# Mutations in a nanobody modelled against a Mu-like prophage FluMu gp41 family protein

The target is a Mu-like prophage FluMu gp41 family protein: MTDKTSANEKTVALDTPVVRGKTEITRITVRKPQSGALRGTRLQALMDMDVNAMITVLPRVTEPALTTQEINEMDPADLLSLSVEVITFLLPKSALSAFPTA

The starting nanobody, numbered sequentially along its chain, is: QVQLVESGGGMVQPGGSLRLSCAASGFTISKSYMHWVRRAPGKGPEWVSTIFPNVDAASYADSVEGRFTISRDNAKNTLYLQMNSLKPEDTALYYCAKLGGSDYYDWHFYWGQGTQVTVSS

Here is the predicted structure of the unmutated complex.
Amino acid sequence: MTDKTSANEKTVALDTPVVRGKTEITRITVRKPQSGALRGTRLQALMDMDVNAMITVLPRVTEPALTTQEINEMDPADLLSLSVEVITFLLPKSALSAFPTA
Amino acid sequence: QVQLVESGGGMVQPGGSLRLSCAASGFTISKSYMHWVRRAPGKGPEWVSTIFPNVDAASYADSVEGRFTISRDNAKNTLYLQMNSLKPEDTALYYCAKLGGSDYYDWHFYWGQGTQVTVSS
């Protein structure tokens, strides 16, 4: 479930908090990926929601930044929510460039 | 051969509702990224919503979130857009689109012909 949007970021409310010691993280902001954030992945893998691709990208674009271990232990529904937001930042511009003129 | 045929547009007063349909043929809708994009008079295209392949997940433009719901009926191979709490600024030609292609570097889209939605008193 997502609560808030701006042009360059979107905050996701987690169904299952990520626990860091005595702190519970209940909300994660996903920032629009820059090209460097995609380094070491293939765009097709991201579009297929490949978990290894998401483990590579999410630490680079989340606030607080998620660790690989946290992503591996995360509720799958929350991982899906975060992955959706990453992919959403990639989609709208390319769709608009292909828009028909009829 | 991919075909997308939109329907369900019309005139409605502010605050009203409409449901748009996009009948798809030539591919399995549940395995594709499917989109709604709109173009208001005198303006460029605006992405509205995307439904993700193989999962129950969707995303929306800020301007429509909370008011519009994208969905699909896999048995009918049909995409839907439920539009509630319509505003005059929602007036536009609405297009259904499929992202397809064999290569990420070829962002090829297949488009319908569009269906007109007019929100006015």

All structures and binding effects described here are computed predictions, not experimental measurements.

## Glycine in place of Phe52, threonine in place of Phe109

In the starting nanobody, the first template, Phe52 of CDR2 lies against target Met49, Val84 and Ile87, and Phe109 of CDR3 against target Ser94, Ala95 and Ala98. The candidate comes out far behind in the prediction and cannot be placed reliably on the target. Lost aromatic packing is a plausible cause, although the mutations cannot be judged separately.

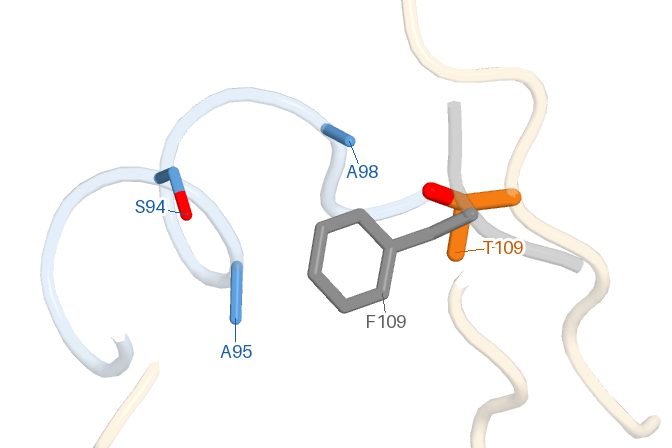
Threonine (orange) in place of Phe109 (gray), overlaid on the template's pose, with target Ser94, Ala95 and Ala98 (blue). Throughout, dashed lines are the polar contacts of just the one model drawn; only those that persist from model to model count as bonds in the text.

## Tryptophan in place of Tyr33, threonine in place of Val55

Tyr33 of CDR1 hydrogen-bonds to the backbone of target Met47 and rests against target Met47, Ile87 and Leu91. Val55 of CDR2 grazes target Met49 and Leu80. The calculation strongly disfavors this pair. No dependable pose emerges, so contacts cannot show whether the bulkier ring or the added polarity is responsible.

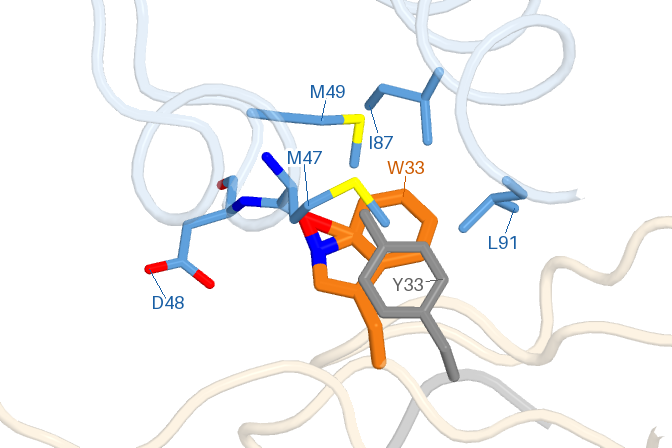
Tryptophan in place of Tyr33, with target Met47, Ile87 and Leu91.

## Leucine in place of Tyr33

Leucine keeps a hydrophobic side chain beside target Met47, Ile87 and Leu91, without the ring or hydroxyl. Predicted binding is much weaker. The pose is uncertain, perhaps because leucine can neither fill the same space nor reproduce the hydrogen bond.

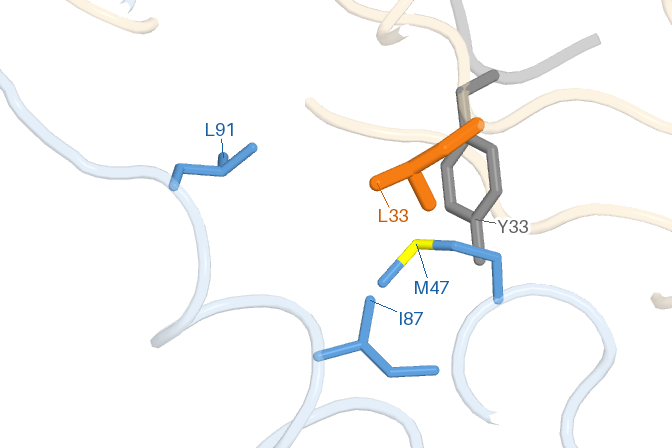
Leucine in place of Tyr33, with target Met47, Ile87 and Leu91.

## Leucine in place of Tyr104, arginine in place of Phe109

In CDR3, Tyr104 brushes target Asp48, while Phe109 covers target Ser94, Ala95 and Ala98. The mutations are predicted to be tolerated, with no clear gain, and the template stays.

Neither new residue holds a steady contact. In the binder's framework, Arg39 trades packing against target Phe99 for a hydrogen bond to the backbone of target Thr101, and Trp111 loses its bond to target Ala98. Neither original ring appears indispensable.

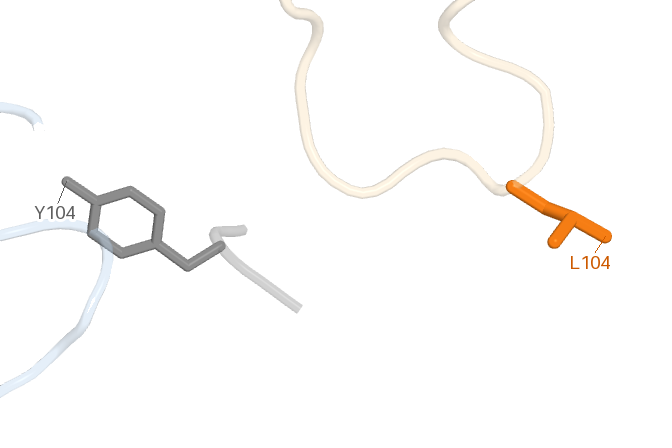
Leucine in place of Tyr104, with the template overlaid on the new pose.

## Isoleucine in place of Val55

This mutation adds one carbon to a side chain at the fringe of target Met49 and Leu80. The candidate comes out behind in the prediction. Isoleucine only skims target Met49, a small difference that does not explain the loss.

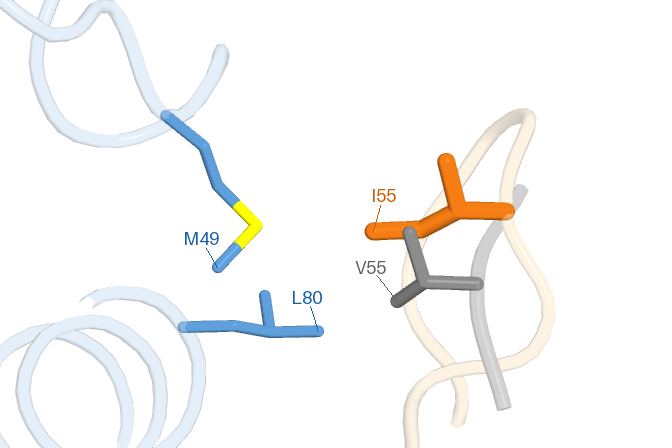
Isoleucine in place of Val55, with target Met49 and Leu80.

## Tryptophan in place of Tyr33

The tyrosine that bonds to target Met47 and touches target Ile87 and Leu91 is now enlarged on its own. The mutation is predicted to be severely damaging. Tryptophan nevertheless keeps the backbone hydrogen bond and the same packing partners. The contacts offer no explanation, though the site may be sensitive to ring shape.

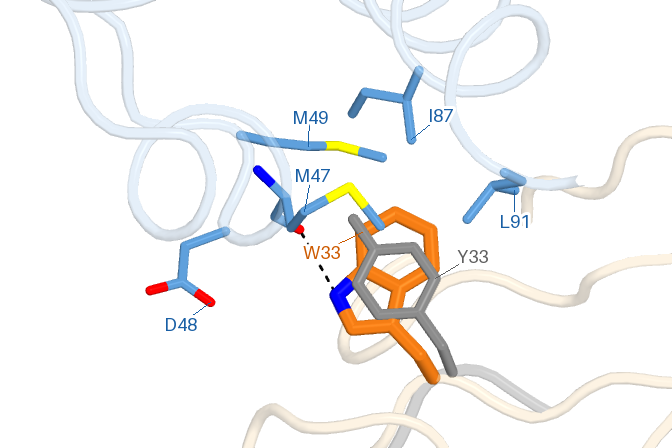
Tryptophan in place of Tyr33, with target Met47, Asp48, Met49, Ile87 and Leu91.

## Asparagine in place of Leu99

Leu99, near the start of CDR3, makes only glancing contact with target Met47. With the polar asparagine, predicted binding is stronger, and this candidate becomes the template. Asn99 has no persistent target contact, so the benefit may be indirect, perhaps through the conformation of the loop.

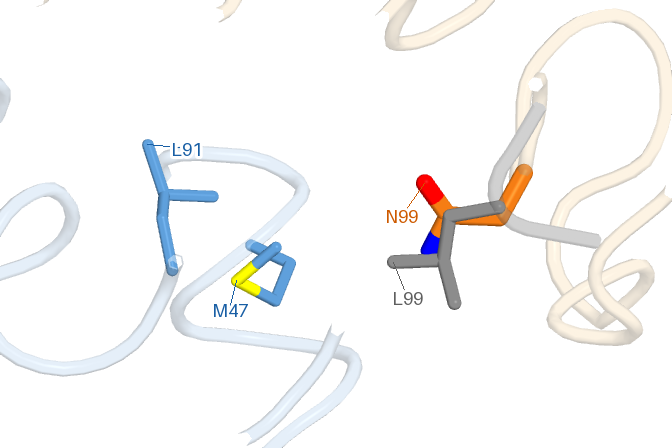
Asparagine in place of Leu99, with target Met47 and Leu91.

## Isoleucine in place of Val55, valine in place of Ser102

In the new template, Val55 just reaches target Leu80, and Ser102 of CDR3 has no steady partner on the target. The candidate comes out about level in the prediction and is not retained. Ile55 settles against target Met49 and Leu80, while Val102 grazes target Asp48. Extra hydrophobic contact apparently does not guarantee a gain.

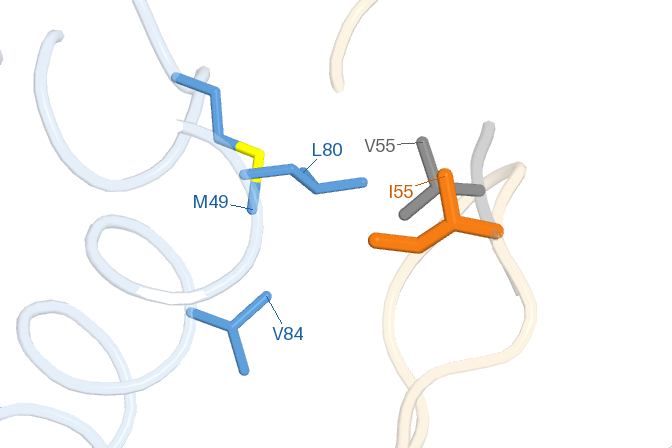
Isoleucine in place of Val55, with target Met49, Leu80 and Val84.

## Glutamate in place of Phe52

Phe52 now sits among target Met49, Val84, Ile87 and Leu91. Glutamate is predicted to be very harmful, and the complex has no reliable pose. This nonpolar patch probably offers nothing to repay the cost of taking a carboxylate out of water.

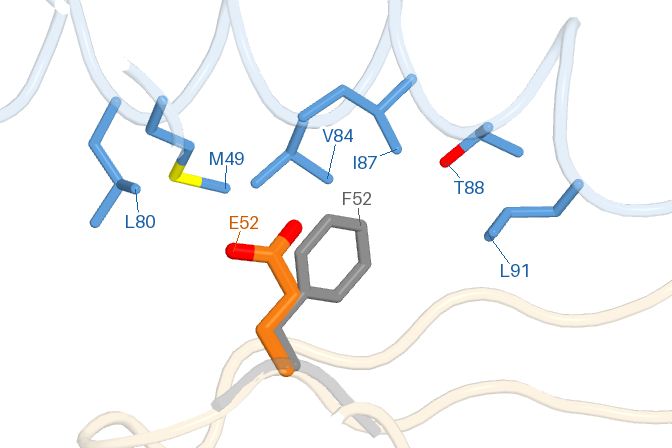
Glutamate in place of Phe52, overlaid on the template's pose, with target Met49, Val84, Ile87 and Leu91.

## Isoleucine in place of Val55, alongside Asn99

Val55, in light contact with target Leu80, is mutated alone on the Asn99 template. The mutation is predicted to be harmless but brings no advantage, so valine stays. Ile55 leans on target Met49. Since the same mutation is disfavored in the starting nanobody, its effect seems to depend on the surrounding sequence.

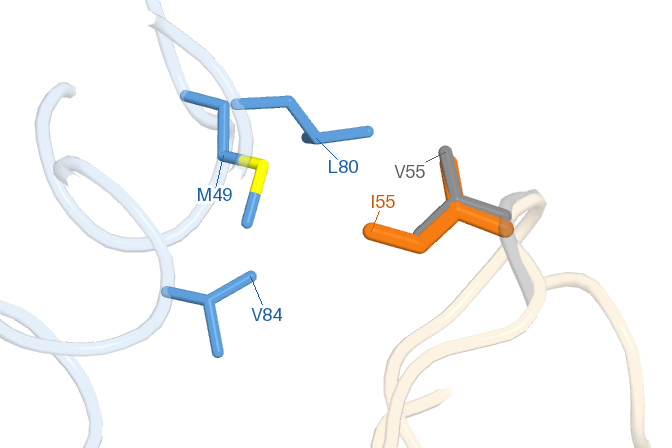
Isoleucine in place of Val55, with target Met49, Leu80 and Val84.

## Methionine in place of Trp107

Trp107 of CDR3 rests on the helical target residues Gln44 and Met47. Methionine is disfavored by the calculation. It keeps no lasting target contact, suggesting that a thin, flexible chain cannot cover this surface as the broad indole does.

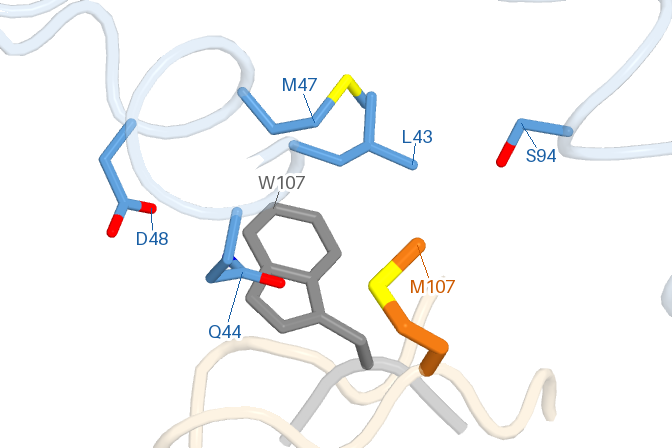
Methionine in place of Trp107, with target Leu43, Gln44 and Met47.

## Valine in place of Tyr33

A short, branched residue replaces the tyrosine spanning target Met47, Ile87 and Leu91. The candidate falls far behind in the prediction, with no trustworthy pose. Valine is probably too short to bridge these residues, and its side chain cannot form a hydrogen bond.

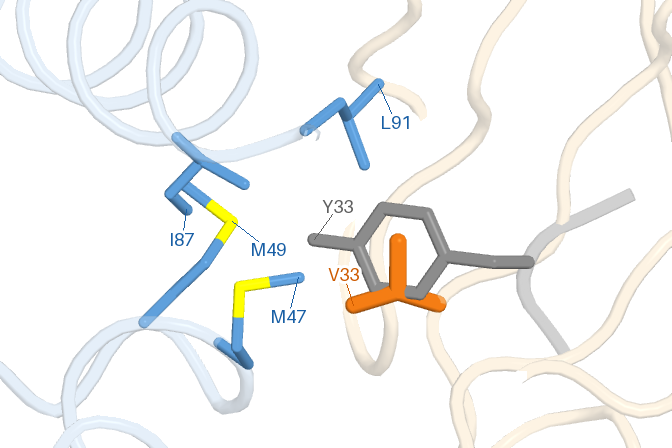
Valine in place of Tyr33, with target Met47, Ile87 and Leu91.

## Isoleucine in place of Val55, tyrosine in place of Phe109

Val55 skims target Leu80, and Phe109 lies along target Ser94, Ala95 and Ala98. Predicted binding is weaker with these mutations. Ile55 meets target Met49, while Tyr109 preserves the ring's packing and adds a hydrogen bond to target Ser94. Because Ile55 alone is neutral on this template, the tyrosine or the combination is implicated. The new bond may not offset the hydroxyl's lost interactions with water.

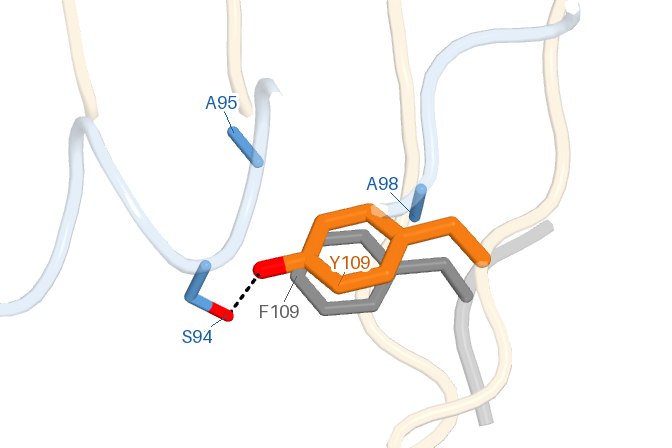
Tyrosine in place of Phe109, with target Ser94, Ala95 and Ala98.

## Leucine in place of Tyr33, threonine in place of Tyr104

Tyr33 engages target Met47, Ile87 and Leu91, whereas Tyr104 scarcely reaches target Asp48. The pair is heavily disfavored by the calculation.

Leu33 retains only packing against target Met47, and Thr104 has no stable contact. Binder Phe52 loses target Leu91, while binder Trp47 gains target Thr88. The earlier result for leucine alone points to position 33 as the likely main cause.

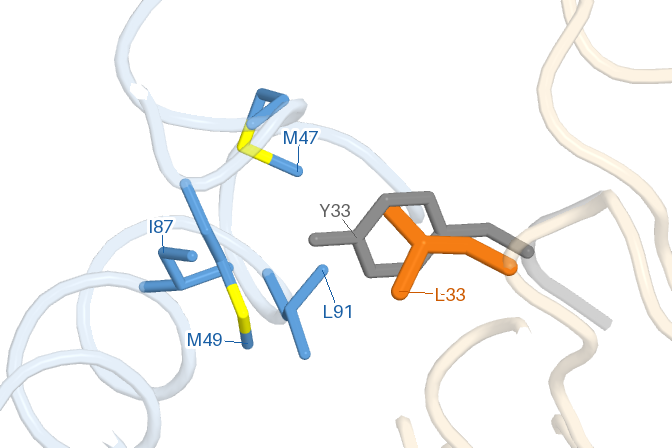
Leucine in place of Tyr33, with target Met47, Met49, Ile87 and Leu91.

## Tryptophan in place of both Tyr33 and Phe52

These rings share target Ile87 and Leu91, with Tyr33 also bonding to target Met47 and Phe52 covering target Met49 and Val84. Enlarging both is predicted to be highly damaging. Trp33 keeps its packing but lacks the hydrogen bond, and Trp52 keeps its partners except target Leu91. The larger rings may fit poorly, although Trp33 alone already carries a large penalty in the starting nanobody.

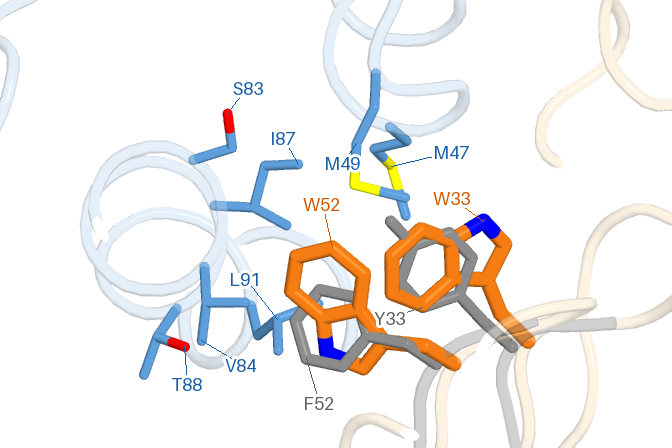
Tryptophan in place of both Phe52 and Tyr33, with target Met47, Met49, Val84, Ile87 and Leu91.

## Methionine in place of Tyr33, histidine in place of Tyr104

This candidate replaces the tyrosine bonded to target Met47 and the one brushing target Asp48. Its predicted binding is far weaker.

Met33 contacts target Met47, Met49 and Ile87 without the hydrogen bond, and His104 grazes target Arg42. Binder Val55 closes on target Leu80, Trp107 takes over target Ser94 from Phe109, and Phe52 loses target Leu91. The mutations are not separated, but hydrophobicity again seems insufficient at position 33.

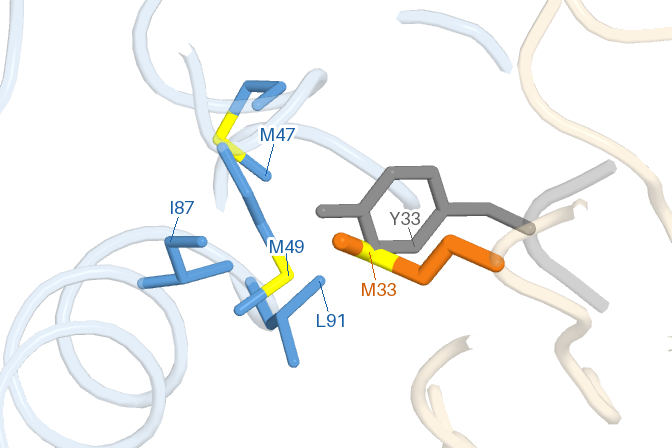
Methionine in place of Tyr33, with target Met47, Met49, Ile87 and Leu91.

## Alanine in place of Gly100, valine in place of Ser102

Neither of these CDR3 residues touches the target consistently in the template. Together the mutations are predicted to be advantageous, and both join Asn99 in a new template.

Val102 nestles against target Leu43 and Gln44, and its backbone hydrogen-bonds to the latter. Binder Tyr105 gains target Leu43, Trp47 gains target Ala95 and Val55 presses on target Leu80. Meanwhile binder Tyr33 and Phe52 release target Leu91, and Val37 leaves target Phe99.

Ala100 makes no steady contact but, being less flexible than glycine, may hold the loop where valine can reach the helix. This would fit the lack of gain from Val102 beside Ile55, although alanine is never examined alone.

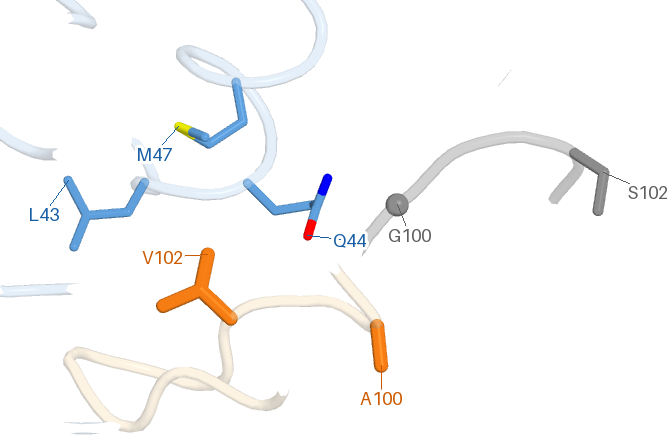
Valine in place of Ser102 and alanine in place of Gly100, with the template overlaid on the new pose beside target Leu43, Gln44 and Met47.

## Valine in place of Tyr33, threonine in place of Trp107

Tyr33 still bonds to target Met47 and touches target Ile87, while Trp107 now spans target Leu43, Met47, Leu90, Ser94 and Ser97. The calculation puts this candidate far behind and finds no convincing pose. Two small side chains probably leave much of this surface uncovered, though valine at position 33 is very harmful even alone in the earlier prediction.

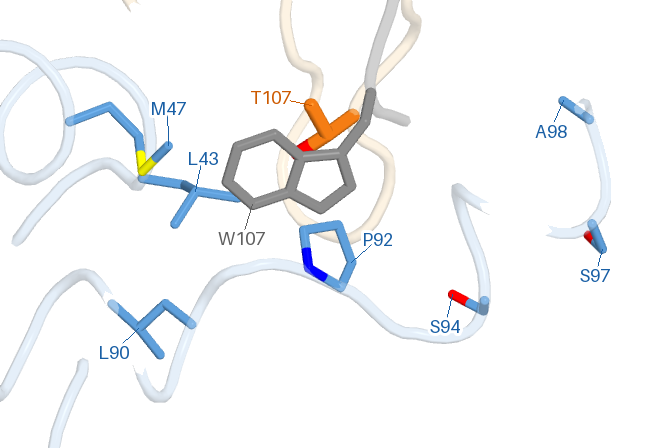
Threonine in place of Trp107, with target Leu43, Met47, Leu90, Ser94 and Ser97.

## Glycine in place of Val102, aspartate in place of Tyr105

Both CDR3 residues lie against target Leu43, and Val102 also engages target Gln44. Predicted binding is much weaker, and the template stands.

Neither replacement maintains a target contact. Binder Tyr33 loses target Ile87 and Trp47 loses target Ala95, although Val37 regains target Phe99. Glycine may loosen the loop, and aspartate is a poor partner for leucine, but their shares in the loss are unknown.

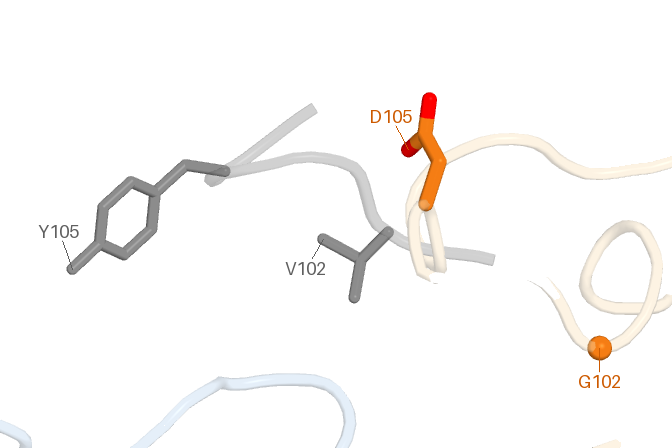
Glycine in place of Val102 and aspartate in place of Tyr105, with the template overlaid on the new pose.

## The final design and what the predictions favor

The best design overall carries asparagine in place of Leu99, alanine in place of Gly100 and valine in place of Ser102. It comes out far ahead of the starting nanobody in the prediction, with a confidently modelled interface.

Its sequence is: QVQLVESGGGMVQPGGSLRLSCAASGFTISKSYMHWVRRAPGKGPEWVSTIFPNVDAASYADSVEGRFTISRDNAKNTLYLQMNSLKPEDTALYYCAKNAGVDYYDWHFYWGQGTQVTVSS

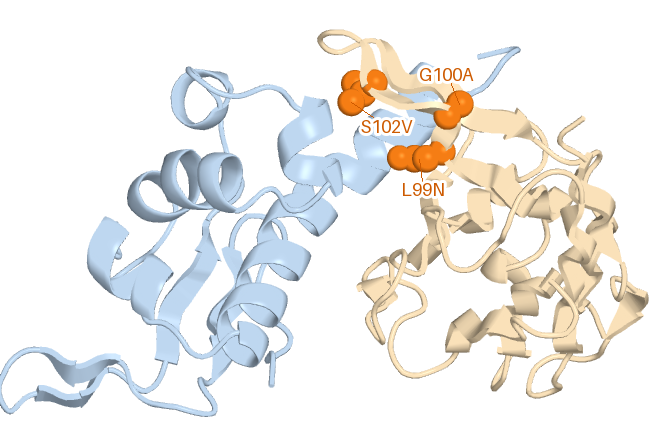
The final complex, with the target pale blue, the binder pale orange and the side chains that differ from the start as orange spheres.

The predictions favor aromatic side chains of particular shapes on this largely helical, hydrophobic site. The clearest preference is for tyrosine at binder position 33, packed against target Met47 and Ile87 and bonded to the former's backbone. Every candidate that replaces it falls far behind. Phenylalanine is preferred at position 52, over target Met49, Val84 and Ile87, and tryptophan at 107, reaching from target Leu43 and Met47 to target Leu90 and Ser94.

In CDR3, the calculation favors Asn99 and the Ala100 and Val102 pair, with Val102 and Tyr105 covering target Leu43. The modelled interface also includes binder Ser59 bonded to target Thr88, Trp47 on target Leu91, Pro92 and Ala95, and framework Arg39, Pro45, Tyr95 and Trp111 around target Phe99, although no mutation tests these positions.

Binder positions 104 and 109 accept leucine and arginine together, while isoleucine at 55 offers no advantage. The predictions argue against charge at position 52, shrinking the central rings, enlarging Tyr33 and stripping the CDR3 side chains from target Leu43. An added contact or hydrogen bond does not by itself mean stronger predicted binding.